Side-chain swaps in a nanobody against a CopG family protein

A site that mixes charged and nonpolar side chains poses a problem of balance. A binder has to cover the nonpolar surface closely while leaving each charged or polar group with either water or a suitable partner. The target here, a ribbon-helix-helix protein of the CopG family from Actinomycetota, presents such a mixture, and the binder is a 112-residue nanobody (VHH). All structures and changes in binding come from a computational model that assesses predicted interfaces, and none is measured.

Target sequence, possibly a single domain of the protein: MATTRSRRGDRPPSQRRDVGLTVPRWVKAELLDAAAALDRSAGEWVLAAAEEYGRALHDALAEVEVRRRPRVDDATFTALELTPDERDALDDQAVACGLNRSAFVTSVSRLALGEELDAVVAPLVEPG

Starting nanobody: EVQLVESGGGLVQAGGSLRLSCVASGITISDDDLAWYRQPPGNERDWVATIVGSDTFYADSVKGRFTVSRDNAKNTLYLQMNSLEPEDTATYYCWDMDNNIWGQGTLVTVSS

Co-folded model of the target and the binder:
Amino acid sequence: MATTRSRRGDRPPSQRRDVGLTVPRWVKAELLDAAAALDRSAGEWVLAAAEEYGRALHDALAEVEVRRRPRVDDATFTALELTPDERDALDDQAVACGLNRSAFVTSVSRLALGEELDAVVAPLVEPG
Amino acid sequence: EVQLVESGGGLVQAGGSLRLSCVASGITISDDDLAWYRQPPGNERDWVATIVGSDTFYADSVKGRFTVSRDNAKNTLYLQMNSLEPEDTATYYCWDMDNNIWGQGTLVTVSS
């Protein structure tokens, strides 16, 4: 849509919506700091993390029983400003990994913040 | 089968109140992260409120007017909506964020 109804600059914030999820408090703090350091929104930062690390996460989870609720203490709410298409793409990646949105975003964010793949995967595995 | 069923919607005058309920069956939601979303007519689904453990979070547009809570004994999530405005008119959905399960929705219409 390229009408006069759009808005502020050529890419108006009104196309983005708050997309809710939960992450560990420390992950939220660190991703916000990392995003700010790059002059990005949290949403843009998370999308980049998903693009960079989503495949590795997917492949690591392909042969394990993924738990319904990851072992994550101290979770808090966060909202990402994403377009509907960005939200849907993120959710599709999550589903492909067998994860809900919150667990997927937490996992790729931890990878992007420098954690090892094994450490990120461990809380996602059903204890059996 | 697992499902979430919202209820409590209806027609209300501006300034009025409603309490929405979301009853879970087939799962226990007491430890889950839960949210309310709403879809105004002709618009996308917007976040309203979230409960994580005992912590609650609200969209700016509803802060101070809406309260999310849960009753674990009844396996139910609630949304108390006070000081309703016509802009609150929407279909309201509950969402179990852990299981990625949505309810069917309950319509709230606020007339002026």

Residues are numbered sequentially along each chain, without an antibody numbering scheme. Each design makes one swap in the working design, the best binder up to that point, and is compared with it. The starting nanobody fills that role at first, although the model cannot place it on the target with confidence.

Design 1 makes the swap D33→L in CDR1, which presumably leaves the binder inferior to the working design at binding the target. Leucine keeps the branched shape of aspartate but removes its charge and its hydrogen-bonding groups. Neither version docks reliably, so no particular contact accounts for the decline.

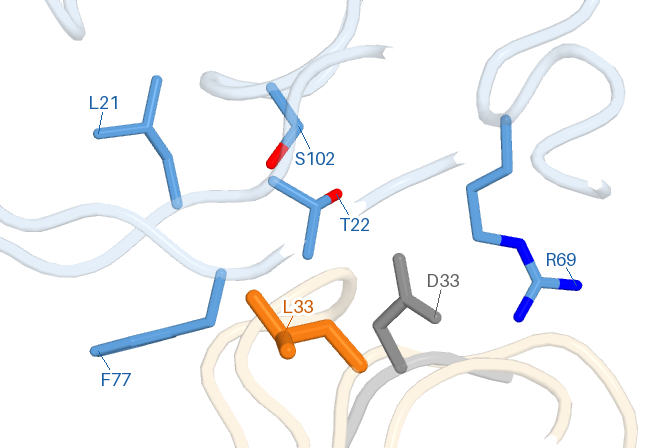
The D33→L swap beside target L21, T22, R69, F77 and S102, with the old side chain in gray, the new one in orange and target residues in blue. These views use one predicted model apiece and draw its polar contacts as dashes; the text goes by what most predictions agree on, which may be fewer bonds.

Design 2, with F57→I in CDR2, is predicted to bind less tightly than the working design. Both side chains are hydrophobic, but a flat ring gives way to a shorter, branched chain. The binder's placement remains uncertain, and a preference for the ring is only a tentative inference.

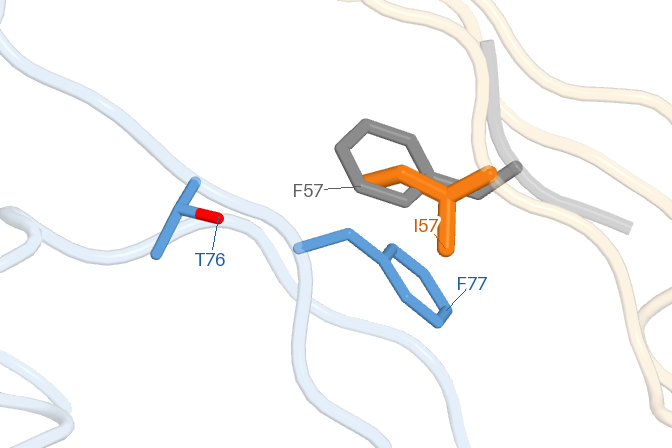
The F57→I swap with target T76 and F77.

Design 3 carries D32→F in CDR1 and is likely to bind about as well as the working design. The new ring lies against target R69, whereas the aspartate version has no dependable placement. Aromatic rings often pair well with arginine, but this contact brings no evident gain, and the swap is not kept.

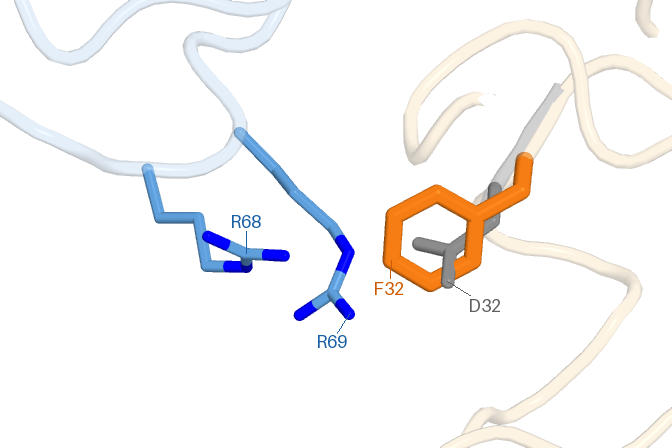
The D32→F swap with target R68 and R69.

Design 4 tries D32→K, and its complex is likely no tighter or looser than that of the working design. The lysine finds no lasting partner on the target. Since both a ring and a reversed charge are tolerated, position 32 appears to matter little at this stage. Aspartate stays.

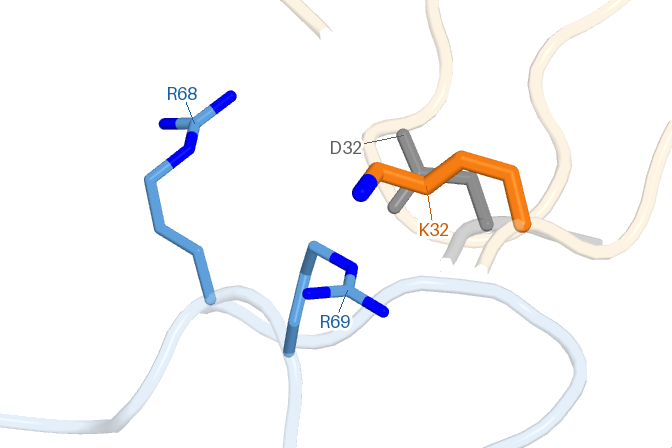
The D32→K swap with target R68 and R69.

In design 5, F57→M presumably makes the nanobody a weaker binder than the working design. The model again settles on no binding arrangement. Methionine is hydrophobic and flexible, so this result and the isoleucine one together suggest that nonpolar character alone cannot replace the ring.

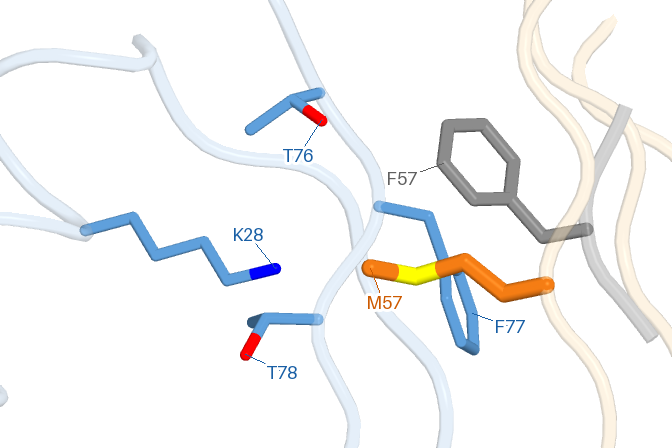
The F57→M swap with target K28, T76, F77 and T78.

Design 6, with M97→T in CDR3, is expected to bind about as tightly as the working design. Threonine is shorter and more polar than methionine, but with neither version docked reliably, the tie says little about what this position could touch. Methionine is retained.

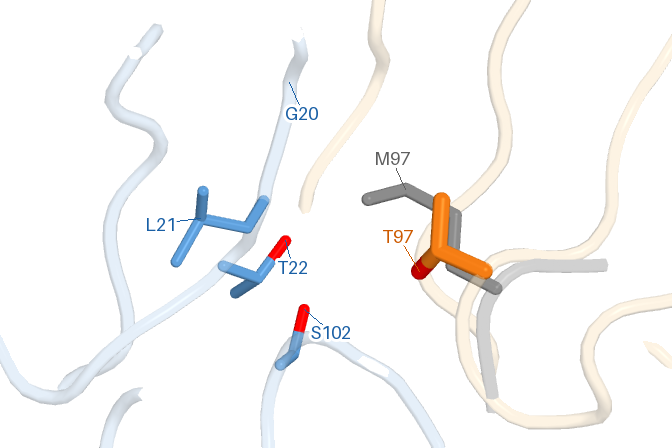
The M97→T swap with target G20, L21, T22 and S102.

Design 7 introduces F57→E and is predicted to bind less avidly than the working design. A flexible, charged side chain replaces the ring, and the complex stays poorly defined. No contact explains the loss, though it fits the other nonaromatic swaps at this position.

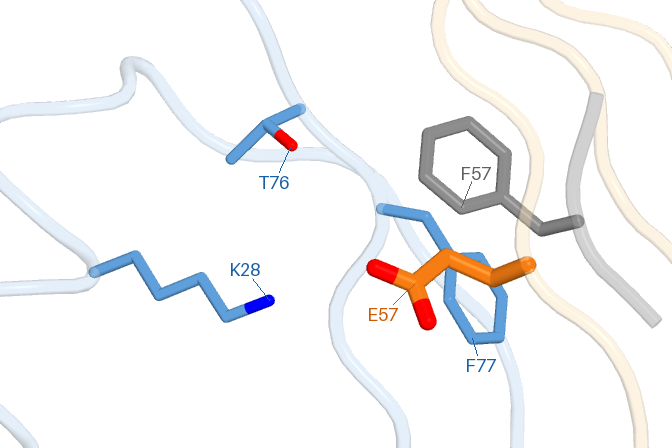
The F57→E swap with target K28, T76 and F77.

Design 8 bears T50→R in CDR2, and its complex is likely looser than that of the working design. There are no trustworthy contacts to compare. Arginine is much longer than threonine and adds a positive charge against an arginine-rich target, so either crowding or repulsion could be responsible.

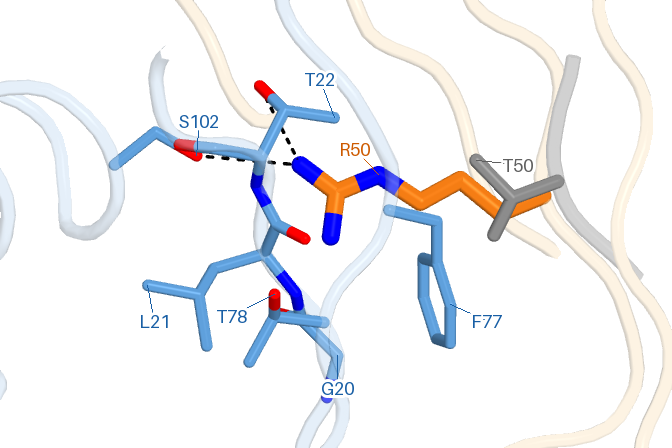
The T50→R swap with target G20, L21, T22, F77, T78 and S102.

In design 9, F57→Y presumably makes the binder superior to the working design. Where the phenylalanine version has no settled placement, the tyrosine rests against F77 on a target strand. Tyrosine keeps the ring that isoleucine, methionine and glutamate all lack, which suggests that aromatic packing suits this spot. No hydrogen bond is seen for the added hydroxyl, so its advantage over phenylalanine is unexplained. The swap enters the working design.

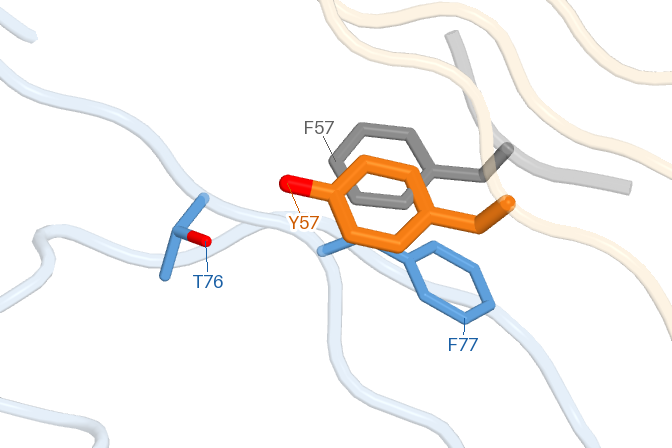
The F57→Y swap with target T76 and F77.

Design 10 adds D98→I in CDR3 and is predicted to bind far more tightly than the working design. The aspartate lies against R69 in a target loop, forms a salt bridge with it, and takes part in a backbone hydrogen bond to target N100. Isoleucine gives up the salt bridge, keeps the backbone bond, and packs against both R69 and R71. Binder N99 also gains a hydrogen bond and packing with R69. Arginine has a nonpolar stem beneath its charged tip, and covering that stem may be worth more here than pairing the charge. The swap is carried forward with Y57.

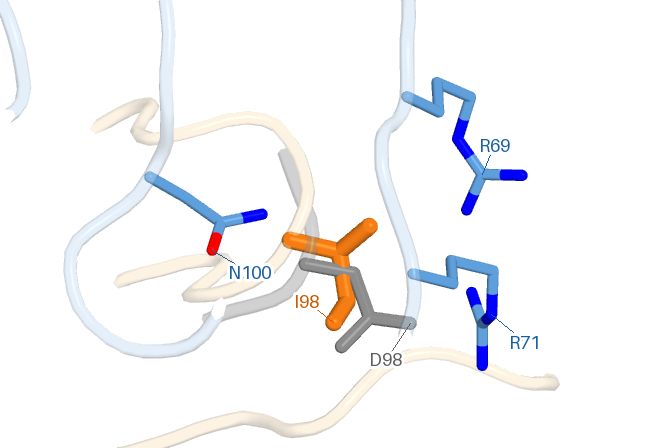
The D98→I swap with target R69, R71 and N100.

Design 11, with D33→F in CDR1, is likely to bind far less avidly than the working design. The aspartate sits against T22 on a target strand and hydrogen bonds to it, while the phenylalanine version can no longer be placed with confidence. Together with the earlier leucine result, this suggests that the position accommodates a small polar group better than a larger hydrophobic one.

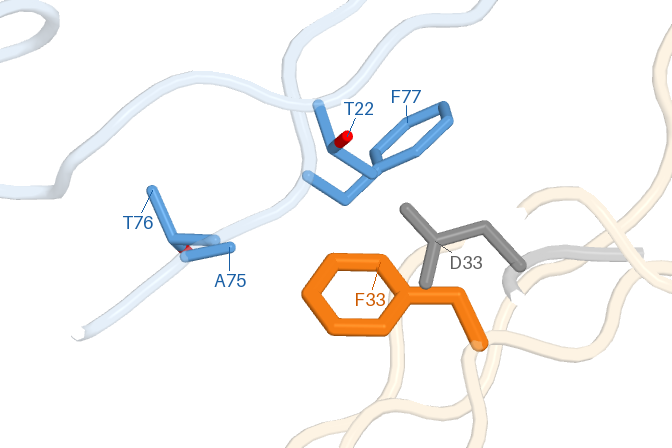
The D33→F swap with target T22, A75, T76 and F77.

Design 12 changes the binder's own residue 100, in CDR3, by N100→D, and the complex is likely looser than with the working design. The asparagine only grazes target V95, and the aspartate only grazes target N100. Elsewhere, binder E44 gains packing on target R17, while binder N99 loses its packing on target R69. The two side chains are nearly the same size, so the added charge may act by shifting the neighboring part of CDR3.

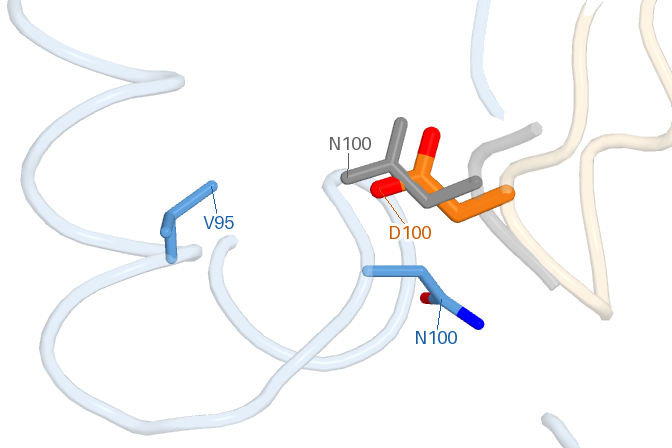
The binder's N100→D swap with target V95 and N100.

In design 13, I98→L leaves the binder inferior to the working design in predicted affinity. Leucine keeps the backbone hydrogen bond to target N100 and the packing on R71, but loses the contact with R69. The two side chains are isomers that differ in where they branch. Isoleucine's branch near the backbone seems to let it reach both arginines, so shape counts as well as hydrophobicity.

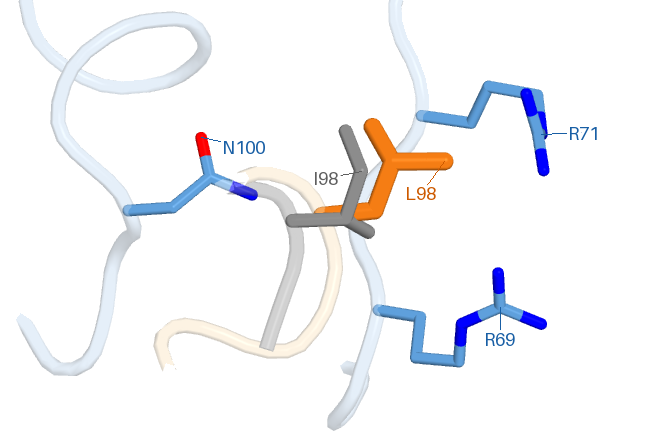
The I98→L swap with target R69, R71 and N100.

Design 14, with M97→D, is expected to bind far less tightly than the working design. Methionine packs against L21 on a target strand. Aspartate instead lies against target N100 and hydrogen bonds to it and to S102, with a backbone bond to that asparagine as well. Meanwhile binder I98 loses its own backbone bond to target N100, and binder N99 loses its packing on R69. The new polar contacts apparently do not repay the loss of a hydrophobic contact and the disturbance to CDR3. Threonine may have been tolerated earlier because it is uncharged, or because that binder had no settled interface to disrupt.

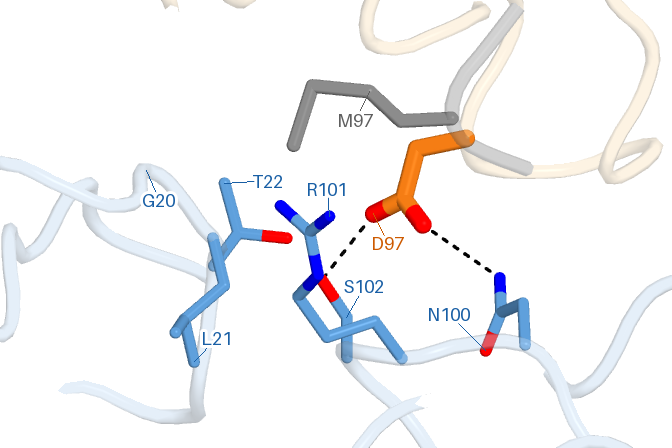
The M97→D swap with target G20, L21, T22, N100, R101 and S102.

Design 15 carries N100→H in the binder and is likely to bind far less avidly than the working design. The asparagine's light touch on target V95 gives way to a complex with no reliable arrangement. So slight a contact does not explain so large a loss. Since aspartate also does worse, asparagine may be helping to hold the shape of CDR3.

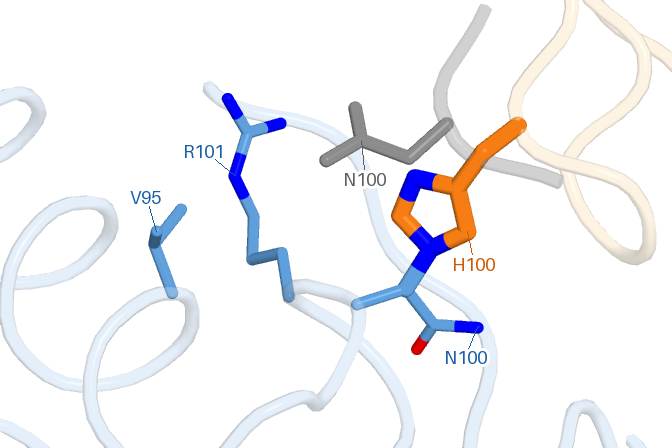
The binder's N100→H swap with target V95, N100 and R101.

Design 16 bears N99→G in CDR3, and its complex is likely tighter than that of the working design. The asparagine packs against target R69 and hydrogen bonds to it, whereas glycine scarcely reaches it. Binder D96 now forms a salt bridge with R69 and binder E44 packs on target R17, although binder D33 loses its hydrogen bond to target T22. Removing the side chain may free room, or let the backbone bend, so that R69 can meet a charged partner. The swap joins Y57 and I98 in the working design.

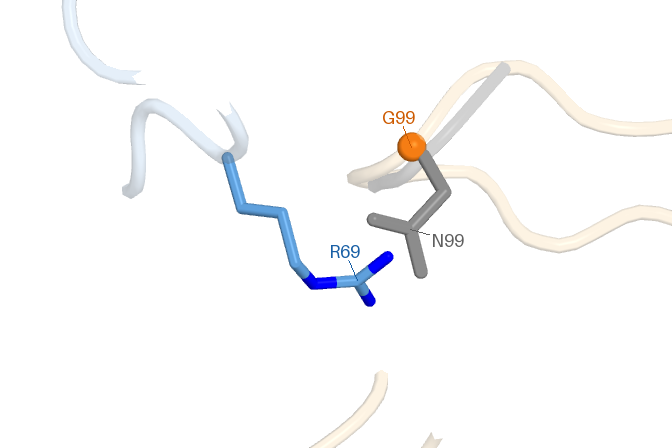
The N99→G swap with target R69.

In design 17, V52→H in CDR2 presumably makes the nanobody a far weaker binder than the working design. Valine only brushes target T22. Histidine packs against target A75 and hydrogen bonds to its backbone, and binder D33 regains its bond to T22. These added contacts do not explain the decline, though the larger polar ring may be costly to bury or may strain the fit. Valine stays.

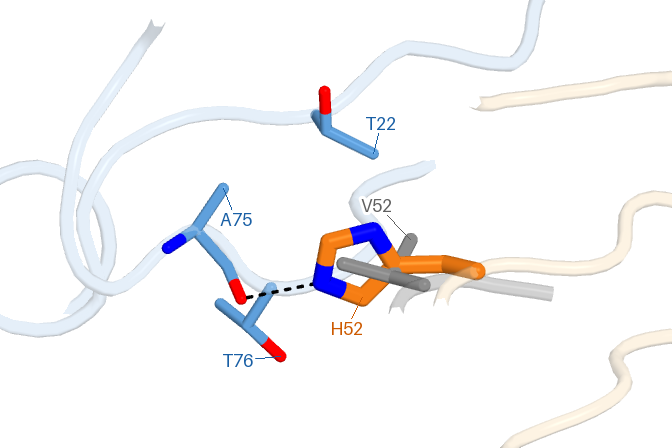
The V52→H swap with target T22, A75 and T76.

The best design overall is design 16, which combines F57→Y + D98→I + N99→G. It is predicted to bind far better than the starting nanobody, and its interface is modelled with confidence.

Final nanobody: EVQLVESGGGLVQAGGSLRLSCVASGITISDDDLAWYRQPPGNERDWVATIVGSDTYYADSVKGRFTVSRDNAKNTLYLQMNSLEPEDTATYYCWDMIGNIWGQGTLVTVSS

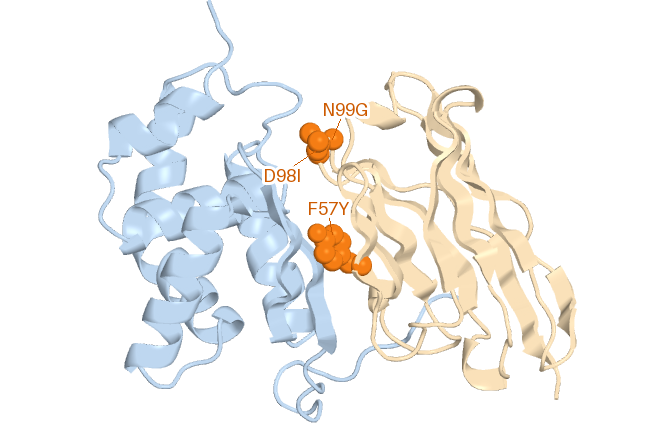
The whole final complex, with the target in pale blue, the binder in pale orange and the side chains that differ from the start as orange spheres.

The predictions favor a binder that covers the target's strands with nonpolar side chains. Target F77 is met by binder W47, T50 and Y57, and position 57 does best with an aromatic ring, tyrosine above phenylalanine. Target L21 is met by an uncharged, hydrophobic M97. At the target loop holding R69 and R71, the predictions favor isoleucine at binder position 98, packing on both arginines and making a backbone hydrogen bond to target N100. Glycine suits position 99, while binder D32 and D96 pair with the charge of R69 and binder D31 makes a backbone bond to R71.

The framework supplies much of the remaining modelled interface, although none of these positions is varied. Binder E44 forms salt bridges with target R11 and R87, D46 pairs with target R17, and R45 makes a backbone bond to R87. Target R101 is held by framework Y37 and by W95 of CDR3.

The predictions disfavor larger hydrophobic residues at binder position 33, arginine at 50, histidine at 52, nonaromatic residues at 57, aspartate at 97, aspartate or leucine in place of I98, and aspartate or histidine in place of the binder's N100. Acidic groups appear useful against this target's arginines only in particular places, and extra hydrogen bonds are not favored when they come at the cost of nonpolar packing.